Nanobody substitutions against a cyclophilin-like fold protein

The target is a cyclophilin-like fold protein from Gammaproteobacteria.

Target sequence: MYNIRITIGDRVVSACLEDSAATRDFMAQLPLNLDLEDYSATEKIAYLPHKLATDGAPSGINPEVGDVTYYAPWGNLALFYRDFGYSSGLVRLGRITGGLEHLGYRGSKLVKIERVPGN

Starting nanobody, numbered sequentially rather than by an antibody scheme: QLQLQESGPGLVKPSETLSLTCTVSGGSESNSLKAWGWIRQPPGKGLEWIGHISRGGVTDYNPSLENRVTISVDTSKNQFSLKLSSVTAADTAVYYCARFFMYEPQGSHRGQGTLVTVSS

Folding the sequences together gives this model.
Amino acid sequence: MYNIRITIGDRVVSACLEDSAATRDFMAQLPLNLDLEDYSATEKIAYLPHKLATDGAPSGINPEVGDVTYYAPWGNLALFYRDFGYSSGLVRLGRITGGLEHLGYRGSKLVKIERVPGN
Amino acid sequence: QLQLQESGPGLVKPSETLSLTCTVSGGSESNSLKAWGWIRQPPGKGLEWIGHISRGGVTDYNPSLENRVTISVDTSKNQFSLKLSSVTAADTAVYYCARFFMYEPQGSHRGQGTLVTVSS
């Protein structure tokens, strides 16, 4: 289990990630400064500099509010702040544990994603 | 409003590289919310997805073609390209460039298509 924070201006979103091949690859890339932008008014996305291994992941999931996911065909994080239908290629990484309301902005903002110390 | 225009040679010799360019014009949506790619239709057959590239530069290719396919973007010219190496007669098809949205593997808008024939 891994803890991360996403800093958006003076706001913080916290998440807890499951241990998997994908999350280990993701954690190895941190810290990151990425553009986090709206997609379809259901999720925020950010493109990762390197792909994640998705070995052992299901072929798709039904994302739920608070899910931290990775869309393998595009190589991006997707943070869901509304439910969405079944999506092939989505891999669940973990859950938002706090600050979900800070994802409700329109457009794109530069964010910092980093490990929480002591993980 | 969105227009996709394929360009490139209509005839390619066996064992050579098929090379096509797609020029994108029109549309008001951010490029970061789209992926760009290629689909083909061999004579008398259904559509076959070749692959696409996202704004982040991540490519996703049809496994049956991935060893021979390269898709790239030139953002300064609003263009993206396909290179398919080591072609054979089986690669003869109408080639379409296309826009892809997340979760929509069939593409949401395609160009008119260009026939590429692989022949001596």
């Amino acid at each position: 289990m891994y803890n991360i924070r996403i800093t958006i201006g003076d706001r913080v979103v916290s998440a807890c990630l499951e241990d998997s091949a994908a999350t280990r690859d993701f954690m190895a890339q941190l810290p990151l400064n990425l553009d986090l932008e709206d997609y379809s008014a259901t999720e925020k996305i950010a493109y990762l500099p390197h792909k994640l291994a998705t070995d052992g992941a299901p072929s798709g999931i039904n994302p739920e509010v608070g899910d931290v996911t990775y869309y393998a065909p595009w190589g991006n994080l997707a943070l869901f702040y509304r439910d969405f239908g079944y999506s092939s290629g989505l891999v669940r990484l973990g859950r938002i544990t706090g600050g979900l309301e800070h994802l409700g902005y329109r457009g794109s903002k530069l964010v910092k994603i980093e490990r929480v110390p002591g993980n | 409003q969105l227009q996709l225009q394929e360009s490139g040679p209509g005839l390619v010799k066996p064992s050579e590289t098929l090379s096509l360019t797609c020029t994108v014009s029109g549309g008001s949506e951010s490029n970061s919310l789209k992926a760009w790619g290629w689909i083909r239709q061999p004579p008398g057959k259904g559509l076959e997805w070749i692959g696409h590239i996202s704004r982040g530069g991540v490519t996703d290719y049809n496994p049956s073609l991935e060893n021979r396919v390269t898709i790239s973007v030139d953002t300064s010219k609003n263009q993206f390209s396909l290179k398919l190496s080591s072609v054979t007669a089986a690669d003869t098809a109408v080639y379409y460039c296309a826009r892809f949205f997340m979760y929509e593997p069939q593409g949401s808008h395609r160009g008119q298509g260009t026939l590429v024939t692989v022949s001596s």

Every structure and every effect on binding described here is computed, and none has been measured.

1. In the binder's CDR2, R55 rests against target Y47. What happens with R55→K, which trades one positive side chain for another? Prediction: the substitution is harmless, leaving modelled affinity about where it was. Lysine keeps the contact with Y47 and adds a salt bridge to target E37. The new charge pair may earn little because both partners give up water to form it. The starting design remains the template, the best design so far and the one on which the next candidate is built.

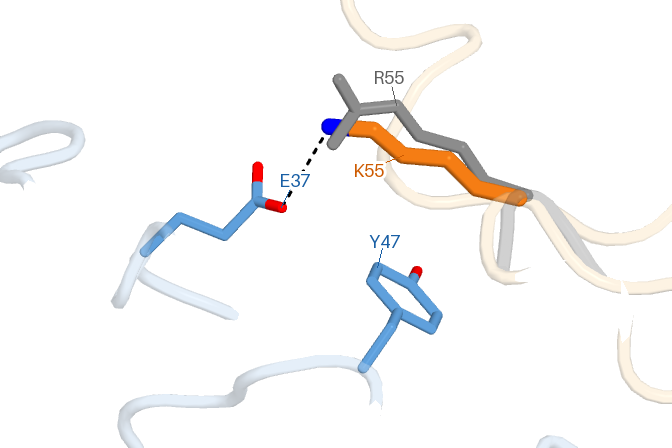
Binder R55→K beside target E37 and Y47, with the old side chain in gray, the new one in orange and target residues in blue. Each close-up shows one of several predicted models, with close polar atoms joined by dashes; the text follows the consensus of the predictions, so the two can differ.

2. Binder S54, also in CDR2, touches target W74 and hydrogen bonds to its backbone. How does S54→R fare? Prediction: computed affinity decreases. The candidate has no reliable placement on the target, so its contacts cannot be read. A plausible explanation is that serine's short hydroxyl fits close to the target backbone, where a long arginine cannot reproduce the same bond.

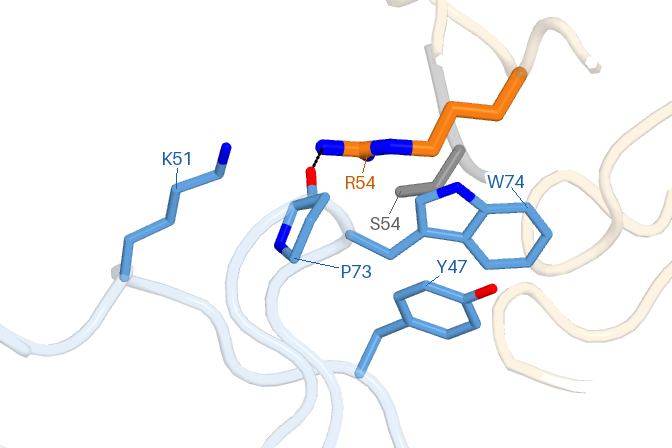
Binder S54→R with target Y47, K51, P73 and W74.

3. Further along CDR2, V58 lies against target K51, W74 and G75. What would you expect of V58→R? Prediction: this substitution is harmful, and the modelled complex is too uncertain to show what arginine touches. It replaces a compact nonpolar group with a positive charge near the target's lysine, so repulsion and crowding are both possible causes.

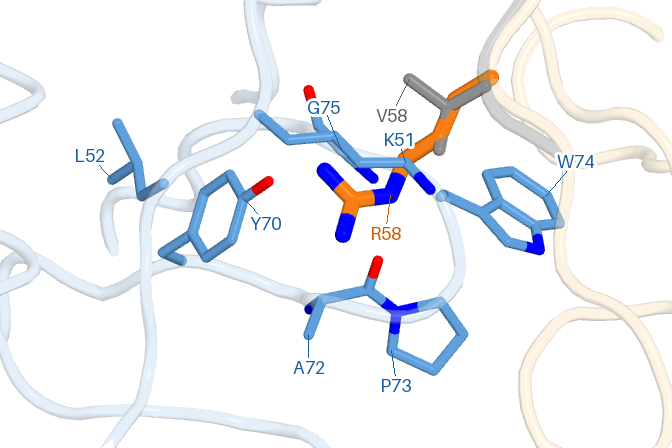
Binder V58→R laid onto the template's pose, among target residues including K51, P73, W74 and G75.

4. Return to binder S54 and its hydrogen bond to the backbone of target W74. What does a nonpolar side chain do here, in S54→I? Prediction: modelled affinity falls, and no dependable binding arrangement emerges. Isoleucine has no hydroxyl and branches close to the main chain. Together with the arginine candidate, this suggests that the position needs a small hydrogen bonding residue.

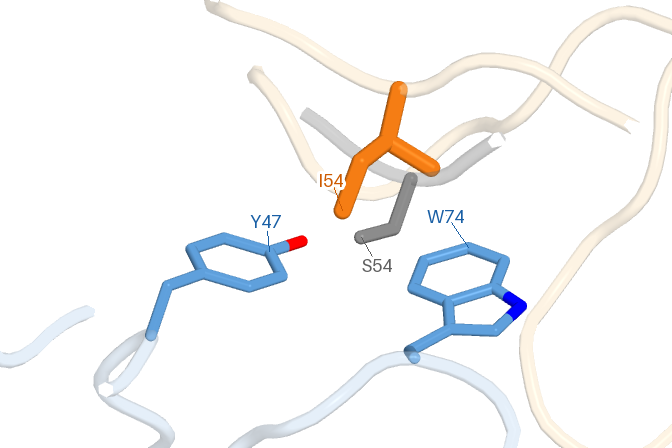
Binder S54→I next to target Y47 and W74.

5. In CDR3, M102 sits among target Y39, I45, Y71 and W74, and its backbone hydrogen bonds to Y39. What follows from M102→G? Prediction: removing the side chain is harmful, and the binder's position becomes uncertain. Glycine could in principle keep the backbone bond, but it has nothing with which to fill this largely aromatic pocket. The lost packing, perhaps with added loop flexibility, probably accounts for the decrease.

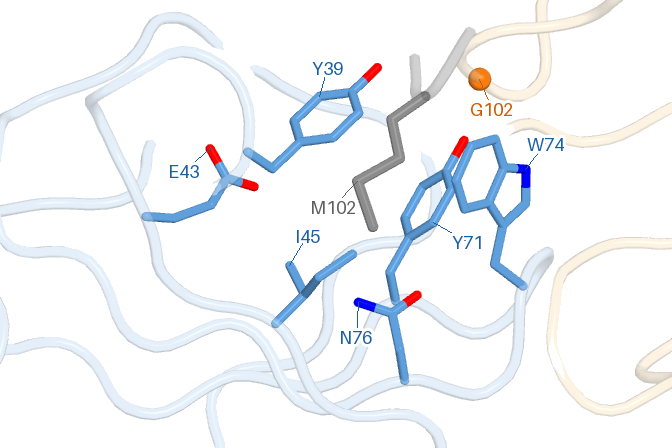
Binder M102→G laid onto the template's pose, with target residues including Y39, I45, Y71 and W74.

6. Binder R55 still leans on target Y47. How does an aromatic ring compare, in R55→F? Prediction: computed affinity increases greatly. Phenylalanine lies against the same tyrosine, so the partner is unchanged. The likely difference is the quality of the contact, since a rigid, uncharged ring can cover a tyrosine at less cost in lost motion and hydration than arginine or lysine. This candidate becomes the template, and F55 is carried forward.

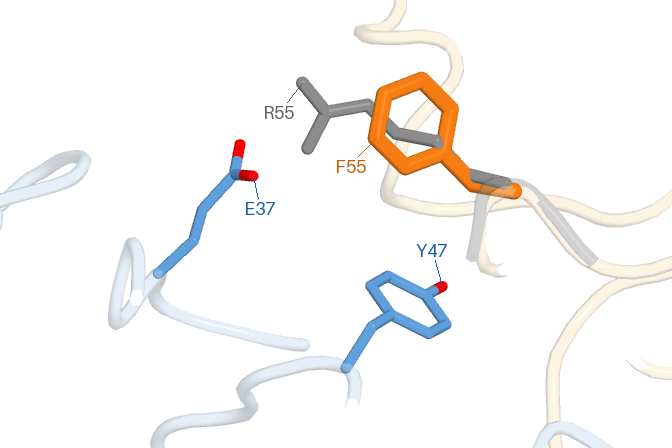
Binder R55→F with target E37 and Y47.

7. The next binder residue, G56, only grazes target Y47. What is the effect of G56→P? Prediction: it is very harmful. Proline does make fuller contact with Y47, so the contacts alone do not explain the loss. Glycine can adopt backbone angles that proline's ring forbids, and CDR2 may depend on such a shape. An added contact need not mean a better interface.

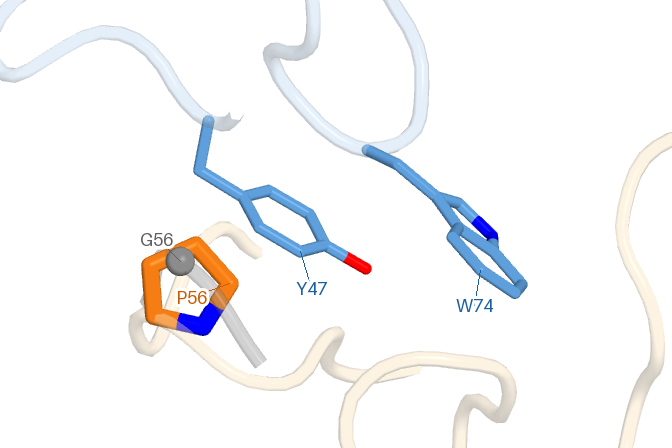
Binder G56→P near target Y47 and W74.

8. Consider again binder M102, surrounded by target Y39, I45, Y71 and W74. What does a long, charged side chain bring, in M102→R? Prediction: a large decrease in modelled affinity. No trustworthy arrangement of the complex is found. Arginine has the length to reach into the pocket, but its charged tip is presumably costly to bury where methionine's nonpolar chain sits comfortably.

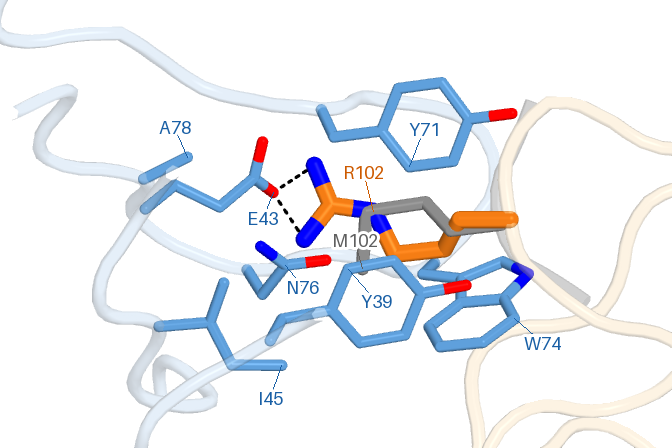
Binder M102→R among target residues including Y39, E43, I45, Y71 and W74.

9. Binder G56 has no side chain and scarcely reaches target Y47. What if it is given a long one, with G56→R? Prediction: expected affinity drops sharply, and where the binder would sit is unclear. Arginine restricts the backbone much less than proline does, so the trouble may lie in giving up glycine at all.

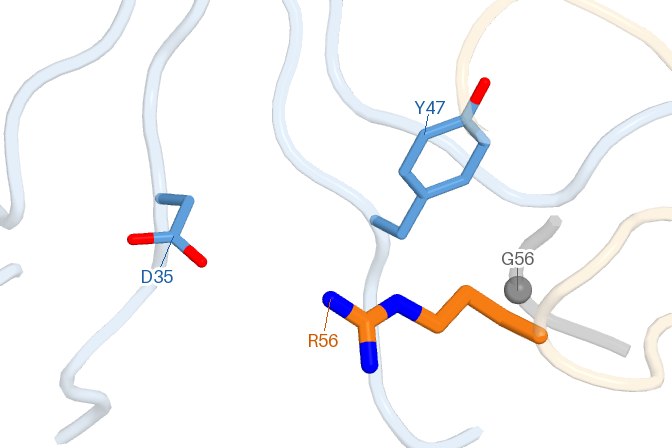
Binder G56→R with target D35 and Y47.

10. What about the opposite charge, G56→E, at the same glancing contact with target Y47? Prediction: this too is very harmful, with no placement firm enough to interpret. A rigid residue, a positive one and a negative one all fare badly here. The simplest inference is that the binder's loop needs glycine's small size or backbone freedom, whatever the charge.

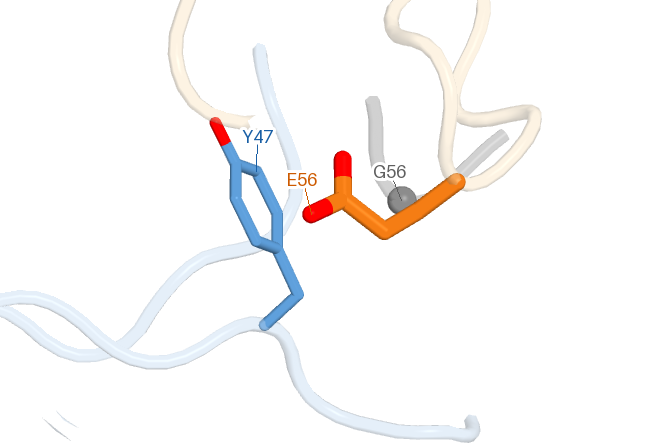
Binder G56→E laid onto the template's pose beside target Y47.

11. In the template's CDR1, L33 touches target E37 and Y39. How does L33→Y turn out? Prediction: computed affinity decreases steeply. Tyrosine keeps the contact with Y39, loses E37, and both touches target D38 and hydrogen bonds to its backbone. Binder Y103 also gains a contact with target Y39. These gains do not explain the outcome, though the larger ring may be accommodated only by straining CDR1.

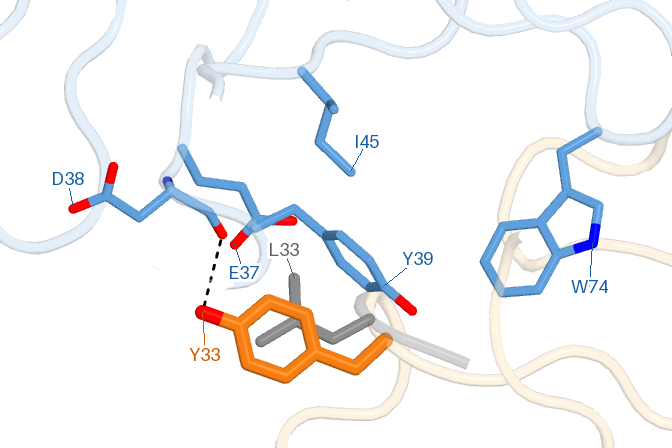
Binder L33→Y with target E37, D38, Y39, I45 and W74.

12. P105 in CDR3 makes no consistent contact with the target. What comes of P105→L? Prediction: the substitution is helpful. Leucine has no lasting target contact either, but nearby binder Y103 now reaches target L90, as it does in the starting design. The effect is probably indirect, with the removal of proline letting CDR3 settle differently. L105 joins F55 in the template.

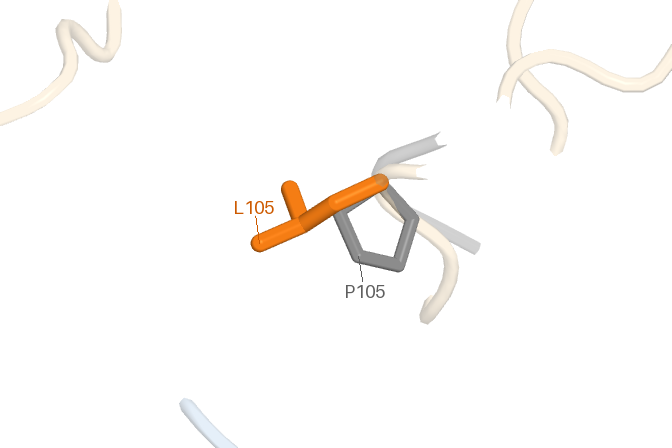
Binder P105→L, with no target residue near enough to be drawn.

13. Binder S32, in CDR1, hydrogen bonds to target E37 and, through its backbone, to target Y47. Where does S32→R leave the design? Prediction: modelled affinity is essentially unchanged. Arginine keeps the backbone bond, forms salt bridges with target D35 and E37, and also lies against D35 and bonds to its backbone. Elsewhere, binder L33 gains target I45, while binder Y103 loses target L90. The cost of immobilizing and dehydrating arginine may cancel the new bonds. The template keeps serine.

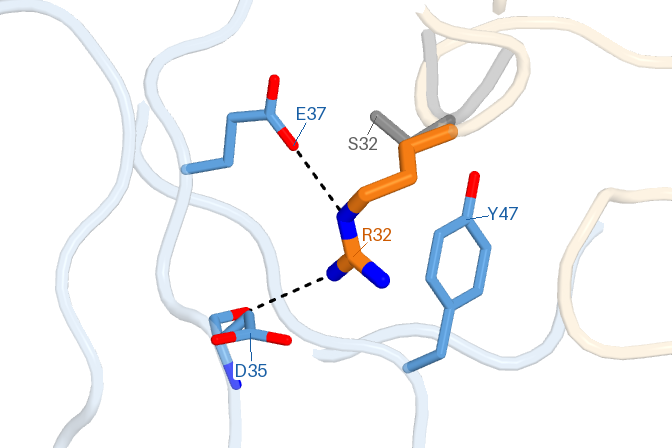
Binder S32→R with target D35, E37 and Y47.

14. The methyl group of A35, in CDR1, rests on target W74. What does A35→D do? Prediction: it is very harmful, and the complex can no longer be modelled with confidence. Aspartate would put a strongly hydrated negative charge against the tryptophan, in a space that seems suited to something small and nonpolar.

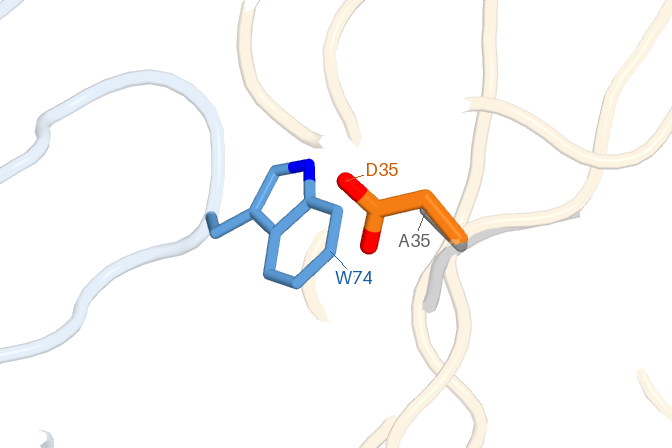
Binder A35→D laid onto the template's pose next to target W74.

15. Binder F55 lies against target Y47. How does another hydrophobic residue serve, in F55→I? Prediction: expected affinity falls a long way, and the new contacts are too uncertain to describe. Hydrophobicity alone appears insufficient. Short, branched isoleucine probably lacks the reach and the flat face that phenylalanine offers the tyrosine.

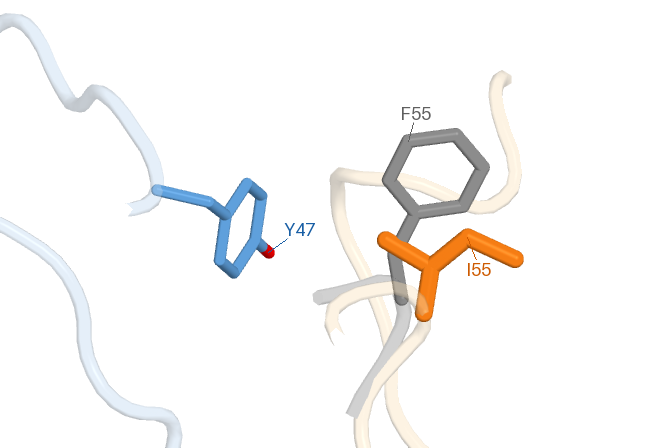
Binder F55→I beside target Y47.

16. K34 in CDR1 just brushes target W74. What is the result of K34→Y? Prediction: computed affinity increases. Tyrosine likewise makes only marginal contact with W74, and binder Y103 loses its contact with target L90, so the interface offers no clear explanation. The ring may support the binder's own loops, or removing the charge may help. The template now carries Y34 along with F55 and L105.

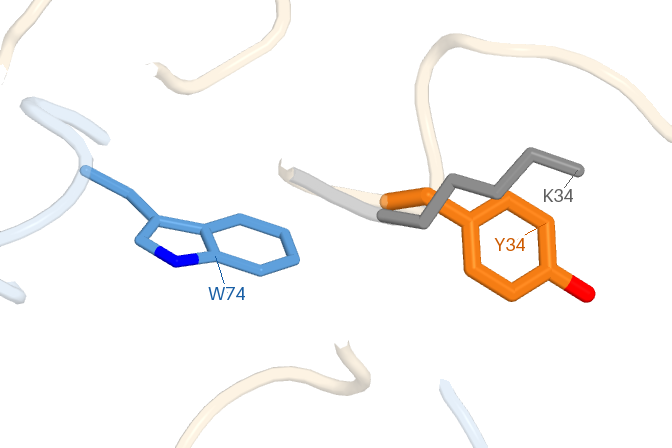
Binder K34→Y near target W74.

17. In CDR3, Y103 contacts target E43, Y71, F84 and S87, with a side chain hydrogen bond to E43 and a backbone one to Y71. What happens when Y103→F removes the hydroxyl? Prediction: the substitution is very harmful, leaving no well defined binding position. Since the ring is retained, the result points to the hydroxyl, most likely through its bond to the carboxylate of E43.

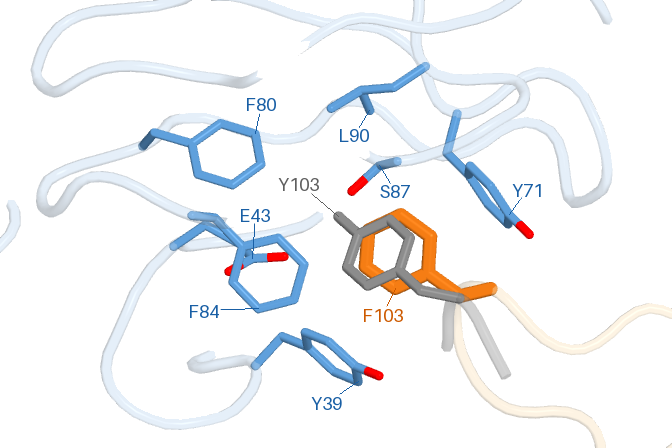
Binder Y103→F among target residues including E43, Y71, F84, S87 and L90.

18. Binder M102 still sits among target Y39, I45, Y71 and W74. How does M102→R behave now that the template has Y34 and L105? Prediction: modelled affinity again decreases greatly. This time the contacts can be read. Arginine keeps the backbone bond to Y39, touches Y39, Y71 and W74, and forms a salt bridge with target E43, but it loses I45. The charge pair apparently cannot make up for poorer nonpolar packing and a buried charge, and methionine stays.

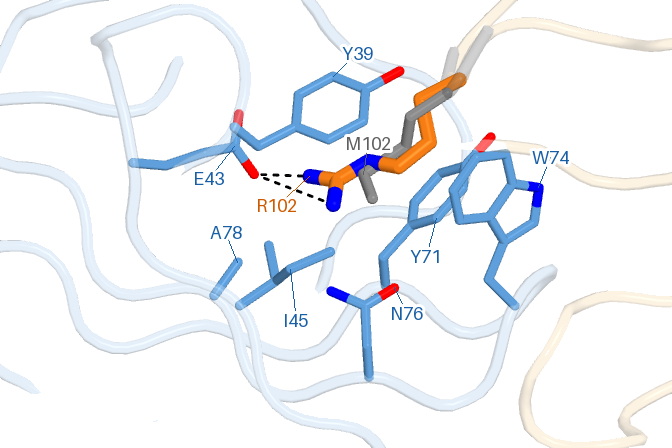
Binder M102→R in the template carrying Y34 and L105, with target residues including Y39, E43, I45, Y71 and W74.

The best design of the series is K34→Y/R55→F/P105→L. Its predicted affinity is far above that of the starting design, and its interface is modelled with confidence.

Final sequence: QLQLQESGPGLVKPSETLSLTCTVSGGSESNSLYAWGWIRQPPGKGLEWIGHISFGGVTDYNPSLENRVTISVDTSKNQFSLKLSSVTAADTAVYYCARFFMYELQGSHRGQGTLVTVSS

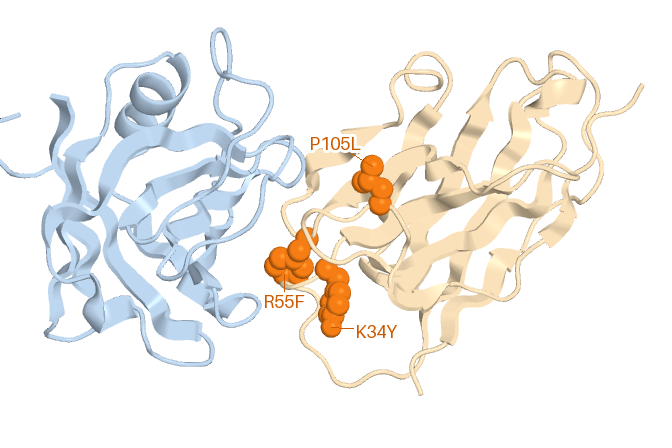
The whole final complex, with the target in pale blue, the binder in pale orange and the side chains of K34→Y/R55→F/P105→L as orange spheres.

What, then, does this target want from a binder? The predictions favor well fitted, uncharged side chains against its aromatic residues. In CDR3, that means methionine at 102 for the pocket of target Y39, I45, Y71 and W74, and tyrosine at 103 with its hydroxyl bonded to target E43. In CDR2, it means an aromatic ring at 55 against target Y47 and glycine at 56. Around target W74, they favor the binder's compact A35, S54 and V58, with the serine bonding to the target backbone. Binder Y34 and L105 are also preferred, probably for indirect reasons, while position 32 accepts serine or arginine.

The predictions argue against emptying or charging the pocket at binder position 102, removing the hydroxyl at 103, replacing G56, or putting isoleucine at 55. They also disfavor a larger ring at 33, bulk at 54, and the charged residues tried at 35 and 58. Extra salt bridges are a poor guide here, since none of the candidates seen to gain one has a higher predicted affinity than its template.